# Fitting a minibinder to an acyl dehydratase

The surface this binder covers on Paenochrobactrum acyl dehydratase spans helices, strands and loops, mixing aromatic rings, methionines and prolines with charged side chains. The binder is a small helical protein of 83 residues.

Target sequence: MSIIDDMLNKEVILGSFTFTQENIIEFARQFDPQYFHVDPDAAKDSLFGNLCASGWHSASVWMKLNIKSLEREVGEMLAKGETPPVFGPSPGFTNLVWTRPVFAGDTLTYTRTVTSVRALESKPGWSMITMLCTARDEKNEEILRFENAAMIKLP

Starting binder: MSKLDPDMEDMQAIAALHLFSAEGFSDEEIEELWDEYLDPDVLSPDMRKALLLIHRKGFKGLTEEEIEEIKEVFRKFPEKHGI

Backbone model:
Amino acid sequence: MSIIDDMLNKEVILGSFTFTQENIIEFARQFDPQYFHVDPDAAKDSLFGNLCASGWHSASVWMKLNIKSLEREVGEMLAKGETPPVFGPSPGFTNLVWTRPVFAGDTLTYTRTVTSVRALESKPGWSMITMLCTARDEKNEEILRFENAAMIKLP
Amino acid sequence: MSKLDPDMEDMQAIAALHLFSAEGFSDEEIEELWDEYLDPDVLSPDMRKALLLIHRKGFKGLTEEEIEEIKEVFRKFPEKHGI
């Protein structure tokens, strides 16, 4: 069974994150200070009905958890004497969708699932992987979904 | 493996959603990846410029003025794209 067979369509749980009023406001003041992300009283009059996390915030948590997950996976491989893959550029995301706002008190669990692996003819030895990236709430309902791509060199 | 100050982790995460792990790749190679894998108009010229500046200098190499300019570029994206 190839390393590609082991990764394709296998959902990896990256971790969880709890959004609080305090961390929502702290992030949004820096990166997305729209009123419904920074002002709890004013947010009650918004289309969202309450203070909610910036889309940057909820999406960026996926990346924080993904980086930490990759670090653990590489460390575990090295501890076993295995050669980890080499990670190259990830050129961004597509098809970013939220099914509802993320509110204070929400705990989201994040995942990645590699959905394709394609050899790159222009870059011998490199492949492009695509990933489905999700976040789910405590009721296991999908809140956030996007696709991401990354170059990878497999051992 | 991140050696960044915790205060910069959020900025790193936002930047990494658009361009991650590009060490050793030229600006032209990065532009080609964006053109192939992103929908047109996802990255404004200002955003591409900001991401390439981060790529060339690294977060530790940015001046305070450059950091604030990049944050301003990041702030415009959610309003424009509905996130």

Every structure, gain, loss and tie below is computed rather than measured. Each round makes a few substitutions in the working design, the best binder so far, and only an improvement is carried forward. Because substitutions arrive in groups, explanations for any one of them are inferences. Residues belong to the binder unless marked as the target's.

1. Does the variant with S2F, F25W and Y37Q bind more tightly or more loosely than the starting design? More tightly, the prediction says, and it becomes the working design. In the opening loop, F2 reaches target F87, where serine had no lasting partner. W25, also in a loop, keeps target P89, W126 and M151 and adds target K123. Q37 in helix 2 holds target P91 but loses target M128. The added aromatic surface may outweigh that loss.

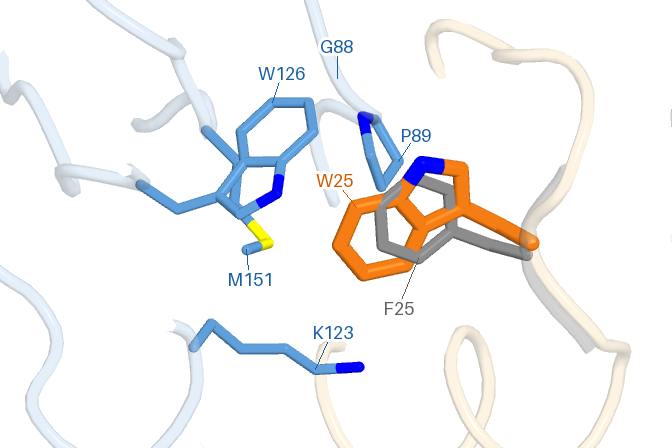
F25W near target P89, K123, W126 and M151, with the old side chain gray, the new one orange and target residues blue. Dashes in these pictures mark polar contacts in a single prediction; the discussion ignores those that don't recur across predictions.

2. How do K3N, E9V and F20N affect the favourability of binding? It is predicted to fall sharply. Loop residue F20 lies against target M63, I67 and S90, whereas asparagine keeps only the backbone hydrogen bond to that serine. In helix 1, V9 cannot make glutamate's salt bridges to target K64 and K68. Position 3 only grazes the target either way, so lost packing and charge pairing are the likelier causes.

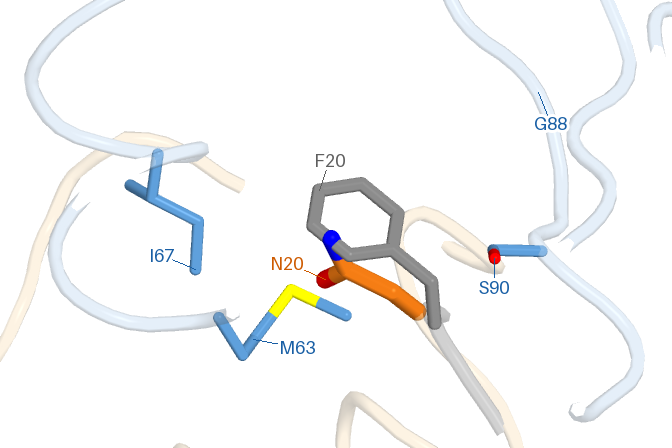
F20N beside target M63, I67 and S90.

3. Would Q37F and L38A make binding weaker or stronger? Stronger, by prediction, and both join the working design. F37 puts a ring back against target P91 and regains target M128, two nonpolar partners that suit phenylalanine. In the adjoining loop, the small A38 settles against target P91, which leucine only brushed. Either change could account for the gain.

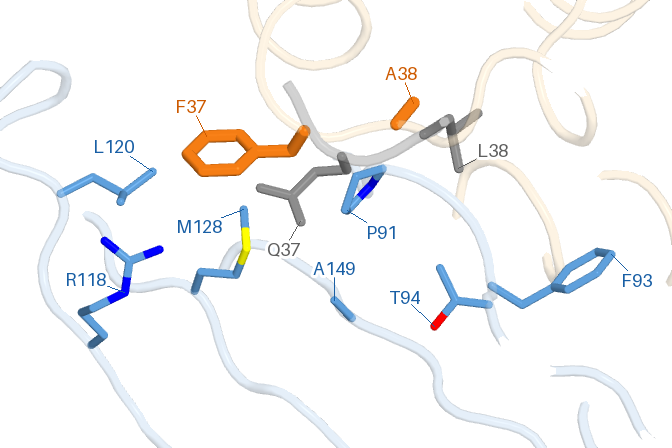
Q37F and L38A with target P91, F93, T94 and M128.

4. Would P6Y, L17D and I83N make a better binder? Probably not; predicted binding is far worse. L17 in helix 1 sits among target A59, M63, F93 and F146, and aspartate retains only the methionine. Placing a charge in such oily surroundings is probably costly. At the binder's tail, N83 still meets target W98 but loses the backbone hydrogen bonds to target H37 and G55. Neither residue at position 6 makes lasting contact.

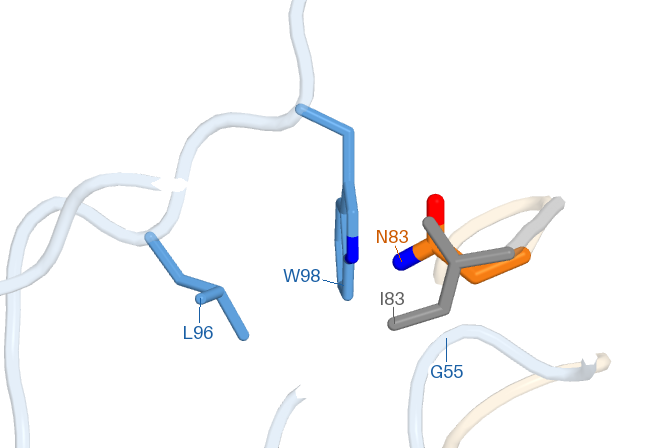
I83N alongside target G55, L96 and W98.

5. Do M8Y and A13I help the binder stick? No, predicted binding stays roughly where it was, so neither is kept. Loop position 8 has no regular target partner before or after. In helix 1, I13 adds target M63 to alanine's contacts with target S60 and K64, but the salt bridge from D10 to target K64 disappears. The extra bulk seems tolerated without net benefit.

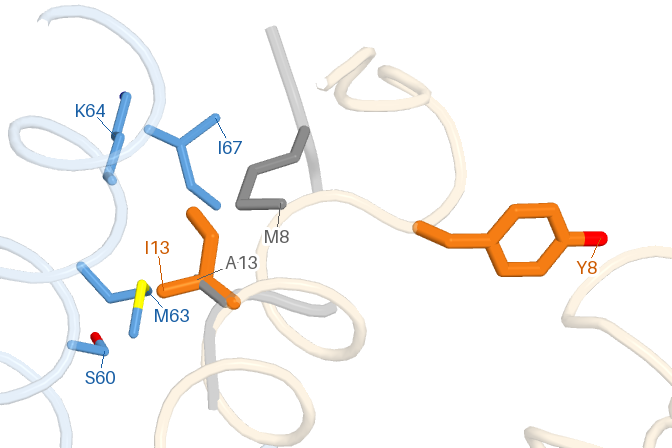
A13I and M8Y, shown with target S60, M63 and K64.

6. Do M8Y, L19H and A38F raise affinity? They don't; computed affinity drops steeply. The variant has no reliable placement on the target, so its contacts are unknown. Previously, L19 in helix 1 rested on target P89 and A38 on target P91. Since M8Y was tolerated in round 5, suspicion falls on the more polar histidine or the much larger phenylalanine beside those prolines.

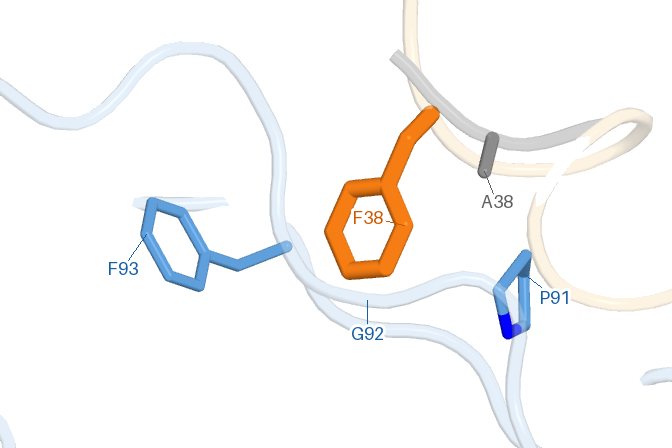
A38F overlaid on the working design's pose, near target P91, G92 and F93.

7. Is binding tighter or looser with L4F and W25F? Neither; it is modelled as about the same, and the working design stands. In the opening loop, F4 keeps leucine's contact with target I67 and adds target K64. F25 gives up target K123 while holding target P89, W126 and M151. The smaller ring may be sufficient at 25, though the two substitutions could also offset each other.

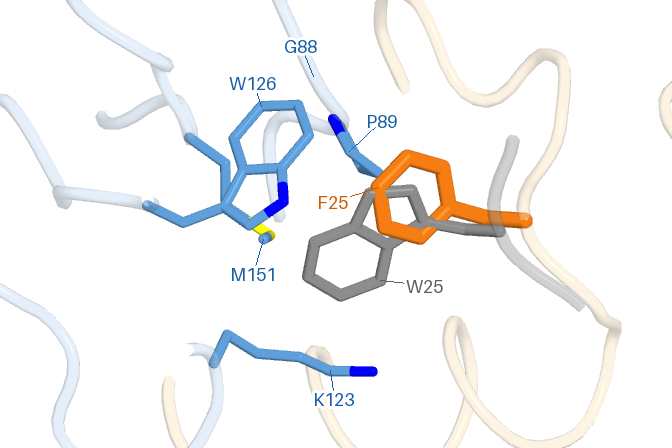
W25F among target P89, K123, W126 and M151.

8. What do M8E, H18Q and K71T do to the favourability of binding? The estimate hardly moves, and none is kept. Q18 in helix 1 still lies against target W56 and F93, although histidine's backbone hydrogen bonds to target S90 and G92 go. T71 in helix 4 keeps target F31 but loses a hydrogen bond to target Q30. Position 8 remains unengaged. New backbone bonds from L17 and L19 may compensate.

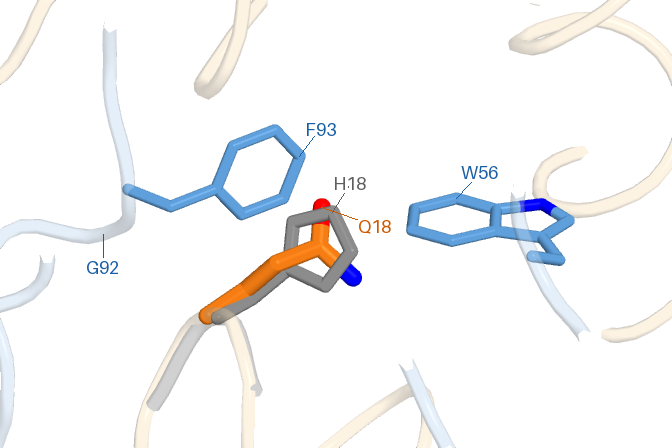
H18Q next to target W56, G92 and F93.

9. Would a variant carrying L19I, W25Y and I30E bind more weakly or more strongly? Much more weakly, the prediction suggests, and no dependable bound arrangement emerges. All three original residues touch target P89. Changing the branching at 19, altering the ring at 25 and adding a charge at 30 in helix 2 may disrupt that shared nonpolar contact, but their effects cannot be separated.

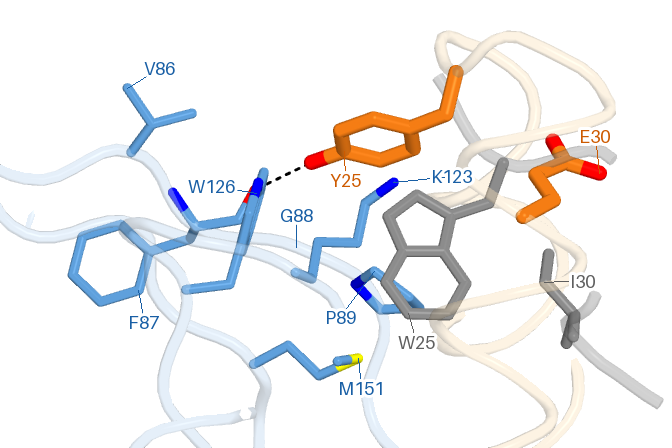
W25Y and I30E with target P89, K123, W126 and M151.

10. Would L4V, D10Q and R75F improve the binder? Probably not; it looks far worse in the prediction, with its position on the target uncertain. In the working design, L4 touches target I67, D10 in helix 1 forms a salt bridge with target K64, and R75 in helix 4 hydrogen-bonds to the backbone of target Q30. Removing both charged side chains may cost the interactions that orient these helices.

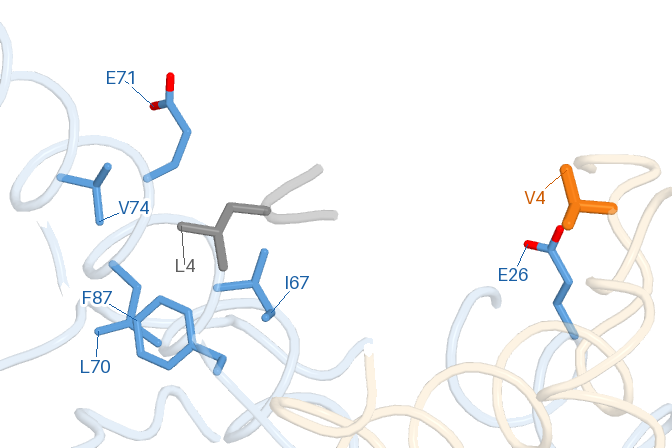
L4V overlaid on the working design's pose, near target I67, L70 and E71.

11. Does the binder stick better with L17M, D39V and P78I? No, expected binding is about level, so the working design stays. Flexible, nonpolar M17 keeps target M63, F93 and F146, trading target A59 for W56. Loop residue V39 gains a contact with target T94. In helix 4, I78 adds target F31 but loses proline's backbone hydrogen bond to target Q34. Methionine appears a reasonable stand-in for leucine at 17.

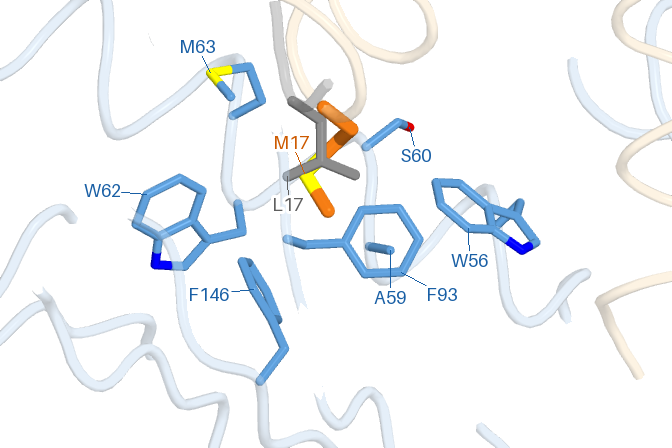
L17M among target W56, A59, M63, F93 and F146.

12. Do L17D, F77L and E79D increase binding? They don't; they lower predicted binding greatly. D17 again keeps only target M63 from leucine's nonpolar surroundings. In helix 4, L77 holds target W56 but loses target F93, and the shorter D79 scarcely reaches target Q34. Two large losses now share L17D, which points toward the aspartate without isolating it.

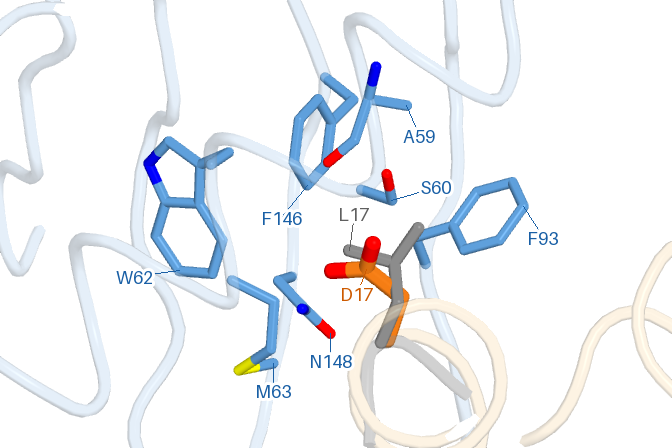
L17D with target A59, M63, F93 and F146.

13. Do M11L and S21G tighten or loosen the binder's hold? Neither; it is predicted to bind about as well, and both are left behind. L11 in helix 1 covers target F31 as methionine did. In the following loop, glycine loses serine's hydrogen bonds to the backbone of target F87 and G88, which suggests those bonds are dispensable.

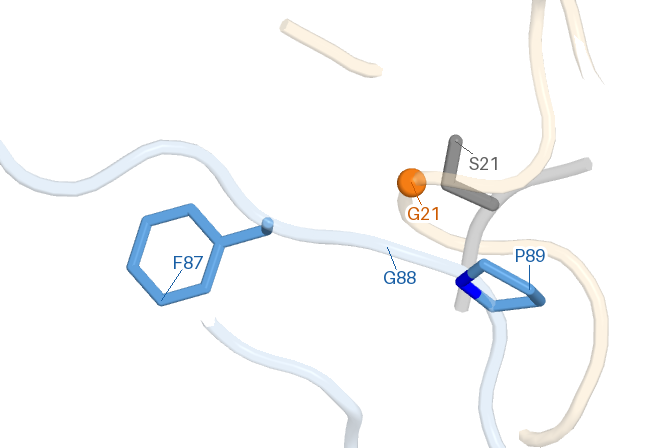
S21G beside target F87, G88 and P89.

14. How does the favourability of binding respond to I14L, L17I and I83H? It goes down in the prediction. In helix 1, L14 keeps target F31 and gains target S60 but loses target F27 and W56, while I17 no longer reaches target F146. H83 loses the tail's backbone hydrogen bonds and only skims target W98. Leucine and isoleucine are the same size, so branching may matter here, although the tail alone could explain the decline.

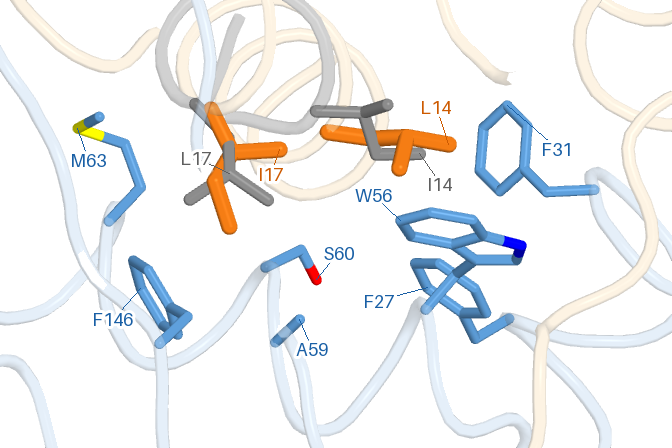
L17I and I14L with target F27, F31, W56, M63 and F146.

15. Would S21G, F37Y and I83E weaken or strengthen binding? The computed answer is that they weaken it. E83 hydrogen-bonds to the backbone of target G55 but gives up isoleucine's packing against target G55 and W98. Y37 retains target P91 and M128 and adds target L120. G21 sheds serine's hydrogen bonds again, a change tolerated in round 13, which makes the charged tail a plausible cause.

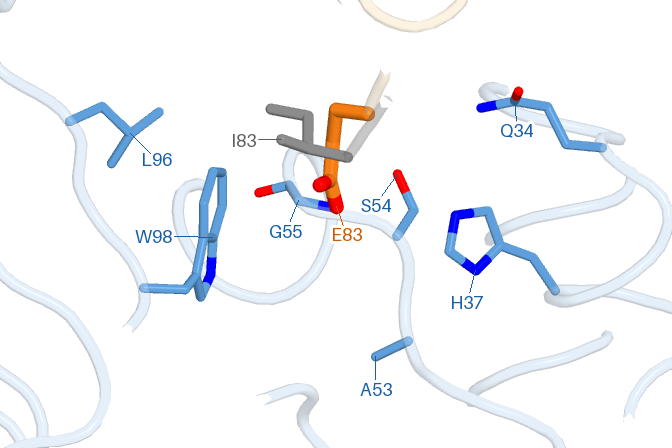
I83E near target H37, G55 and W98.

16. Would M8I, W25F and F37Y make the binder better? Probably, yes: predicted binding improves, and all three enter the working design. Y37 again adds target L120, F25 releases only target K123, and I8 has no consistent target contact. Elsewhere, L19 gains a backbone hydrogen bond to target S90, F77 reaches target L96, and I83 meets target F48. The contacts single out no cause, but F37Y now looks less likely to explain round 15.

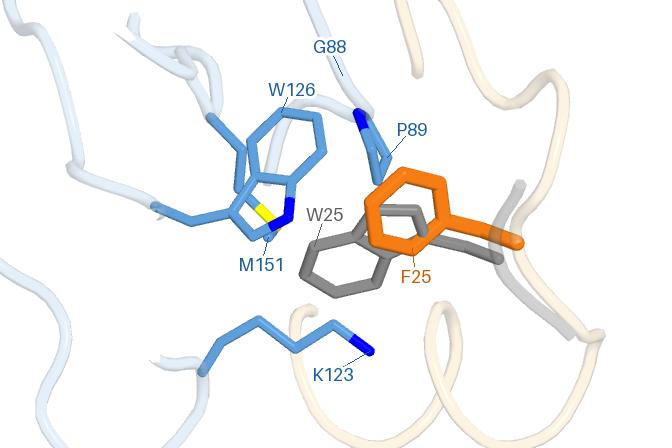
W25F shown with target P89, K123, W126 and M151.

17. Do F25A and V42E help the binder hold on? No, they make modelled binding much worse. Alanine still touches target P89 but cannot span to target W126 and M151 as the ring did. Loop residue E42 keeps valine's contact with target F93 and adds a hydrogen bond to the backbone of target L96. Losing the ring seems the likelier cause, though a charge beside target F93 may also hurt.

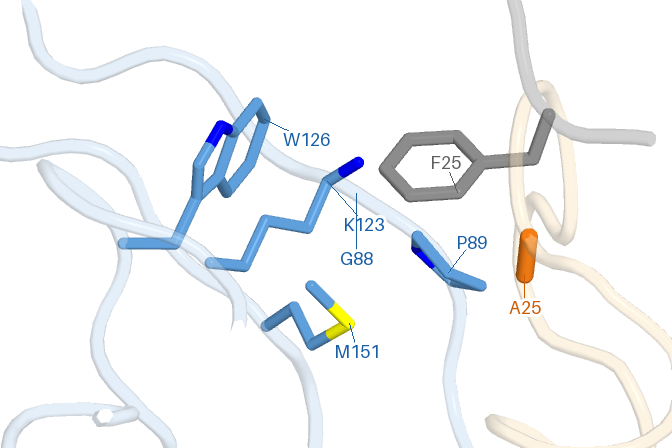
F25A facing target P89, W126 and M151.

18. Do S21Y and K71Q raise binding strength? They don't; the predicted strength falls a long way, and the variant cannot be placed with confidence. S21 only brushed target F87, G88 and P89, while K71 engaged target Q30 and F31. Threonine was tolerated at 71 in round 8, so crowding by the large tyrosine is a reasonable guess, though glutamine is not cleared.

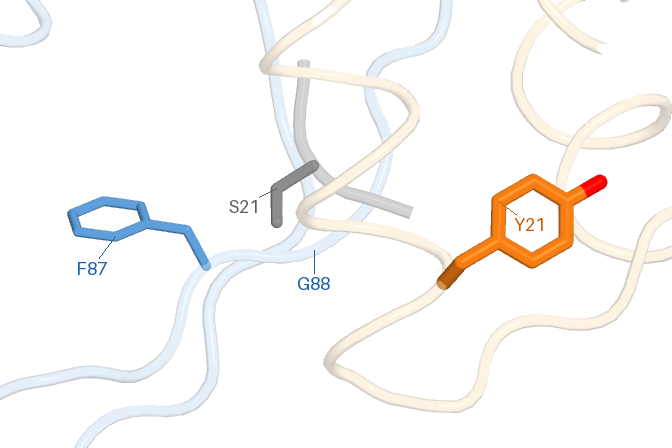
S21Y overlaid on the working design's pose, beside target F87 and G88.

The best design overall comes from round 16 and is predicted to bind far better than the start, with a confidently modelled interface. It descends through rounds 1 and 3, but positions 25 and 37 return to their original residues, leaving S2F, M8I and L38A as the net substitutions.

Final binder: MFKLDPDIEDMQAIAALHLFSAEGFSDEEIEELWDEYADPDVLSPDMRKALLLIHRKGFKGLTEEEIEEIKEVFRKFPEKHGI

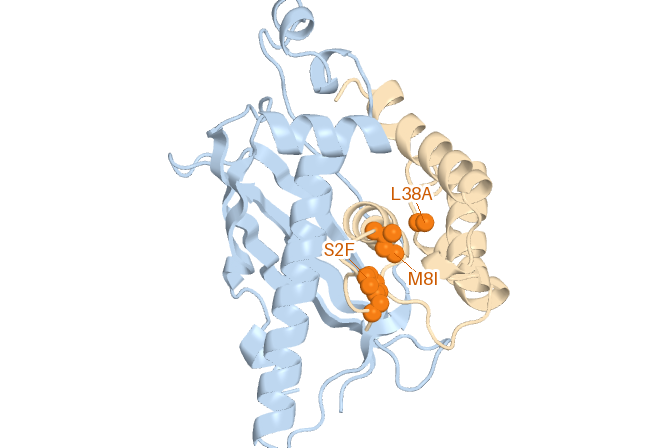
The final complex, with the target pale blue, the binder pale orange and side chains that differ from the start as orange spheres.

What does this target want from a binder? The predictions favor a well-fitted nonpolar face on helix 1: I14 against target F27, F31 and W56, and leucine or methionine at 17 against target M63 and F146, followed by L19 and F20. They favor phenylalanine or tryptophan at 25 to cover target P89, W126 and M151, and a ring at 37 with a small neighbor at 38 beside target P91. At the ends of the chain, the best design sets F2 against target I67, F77 against target W56 and F93, and I83 against target W98. It also keeps acidic E9 and D10 paired with target K64, and R75 bonded to the backbone of target Q30.

Although no substitution is tested alone, the predictions argue against aspartate at 17, polar replacements at 20 or 83, alanine at 25, and bulky rings at 21 or 38. They favor preserving the nonpolar packing and the charge pairs around it, since extra bulk or a new hydrogen bond does not reliably improve the design.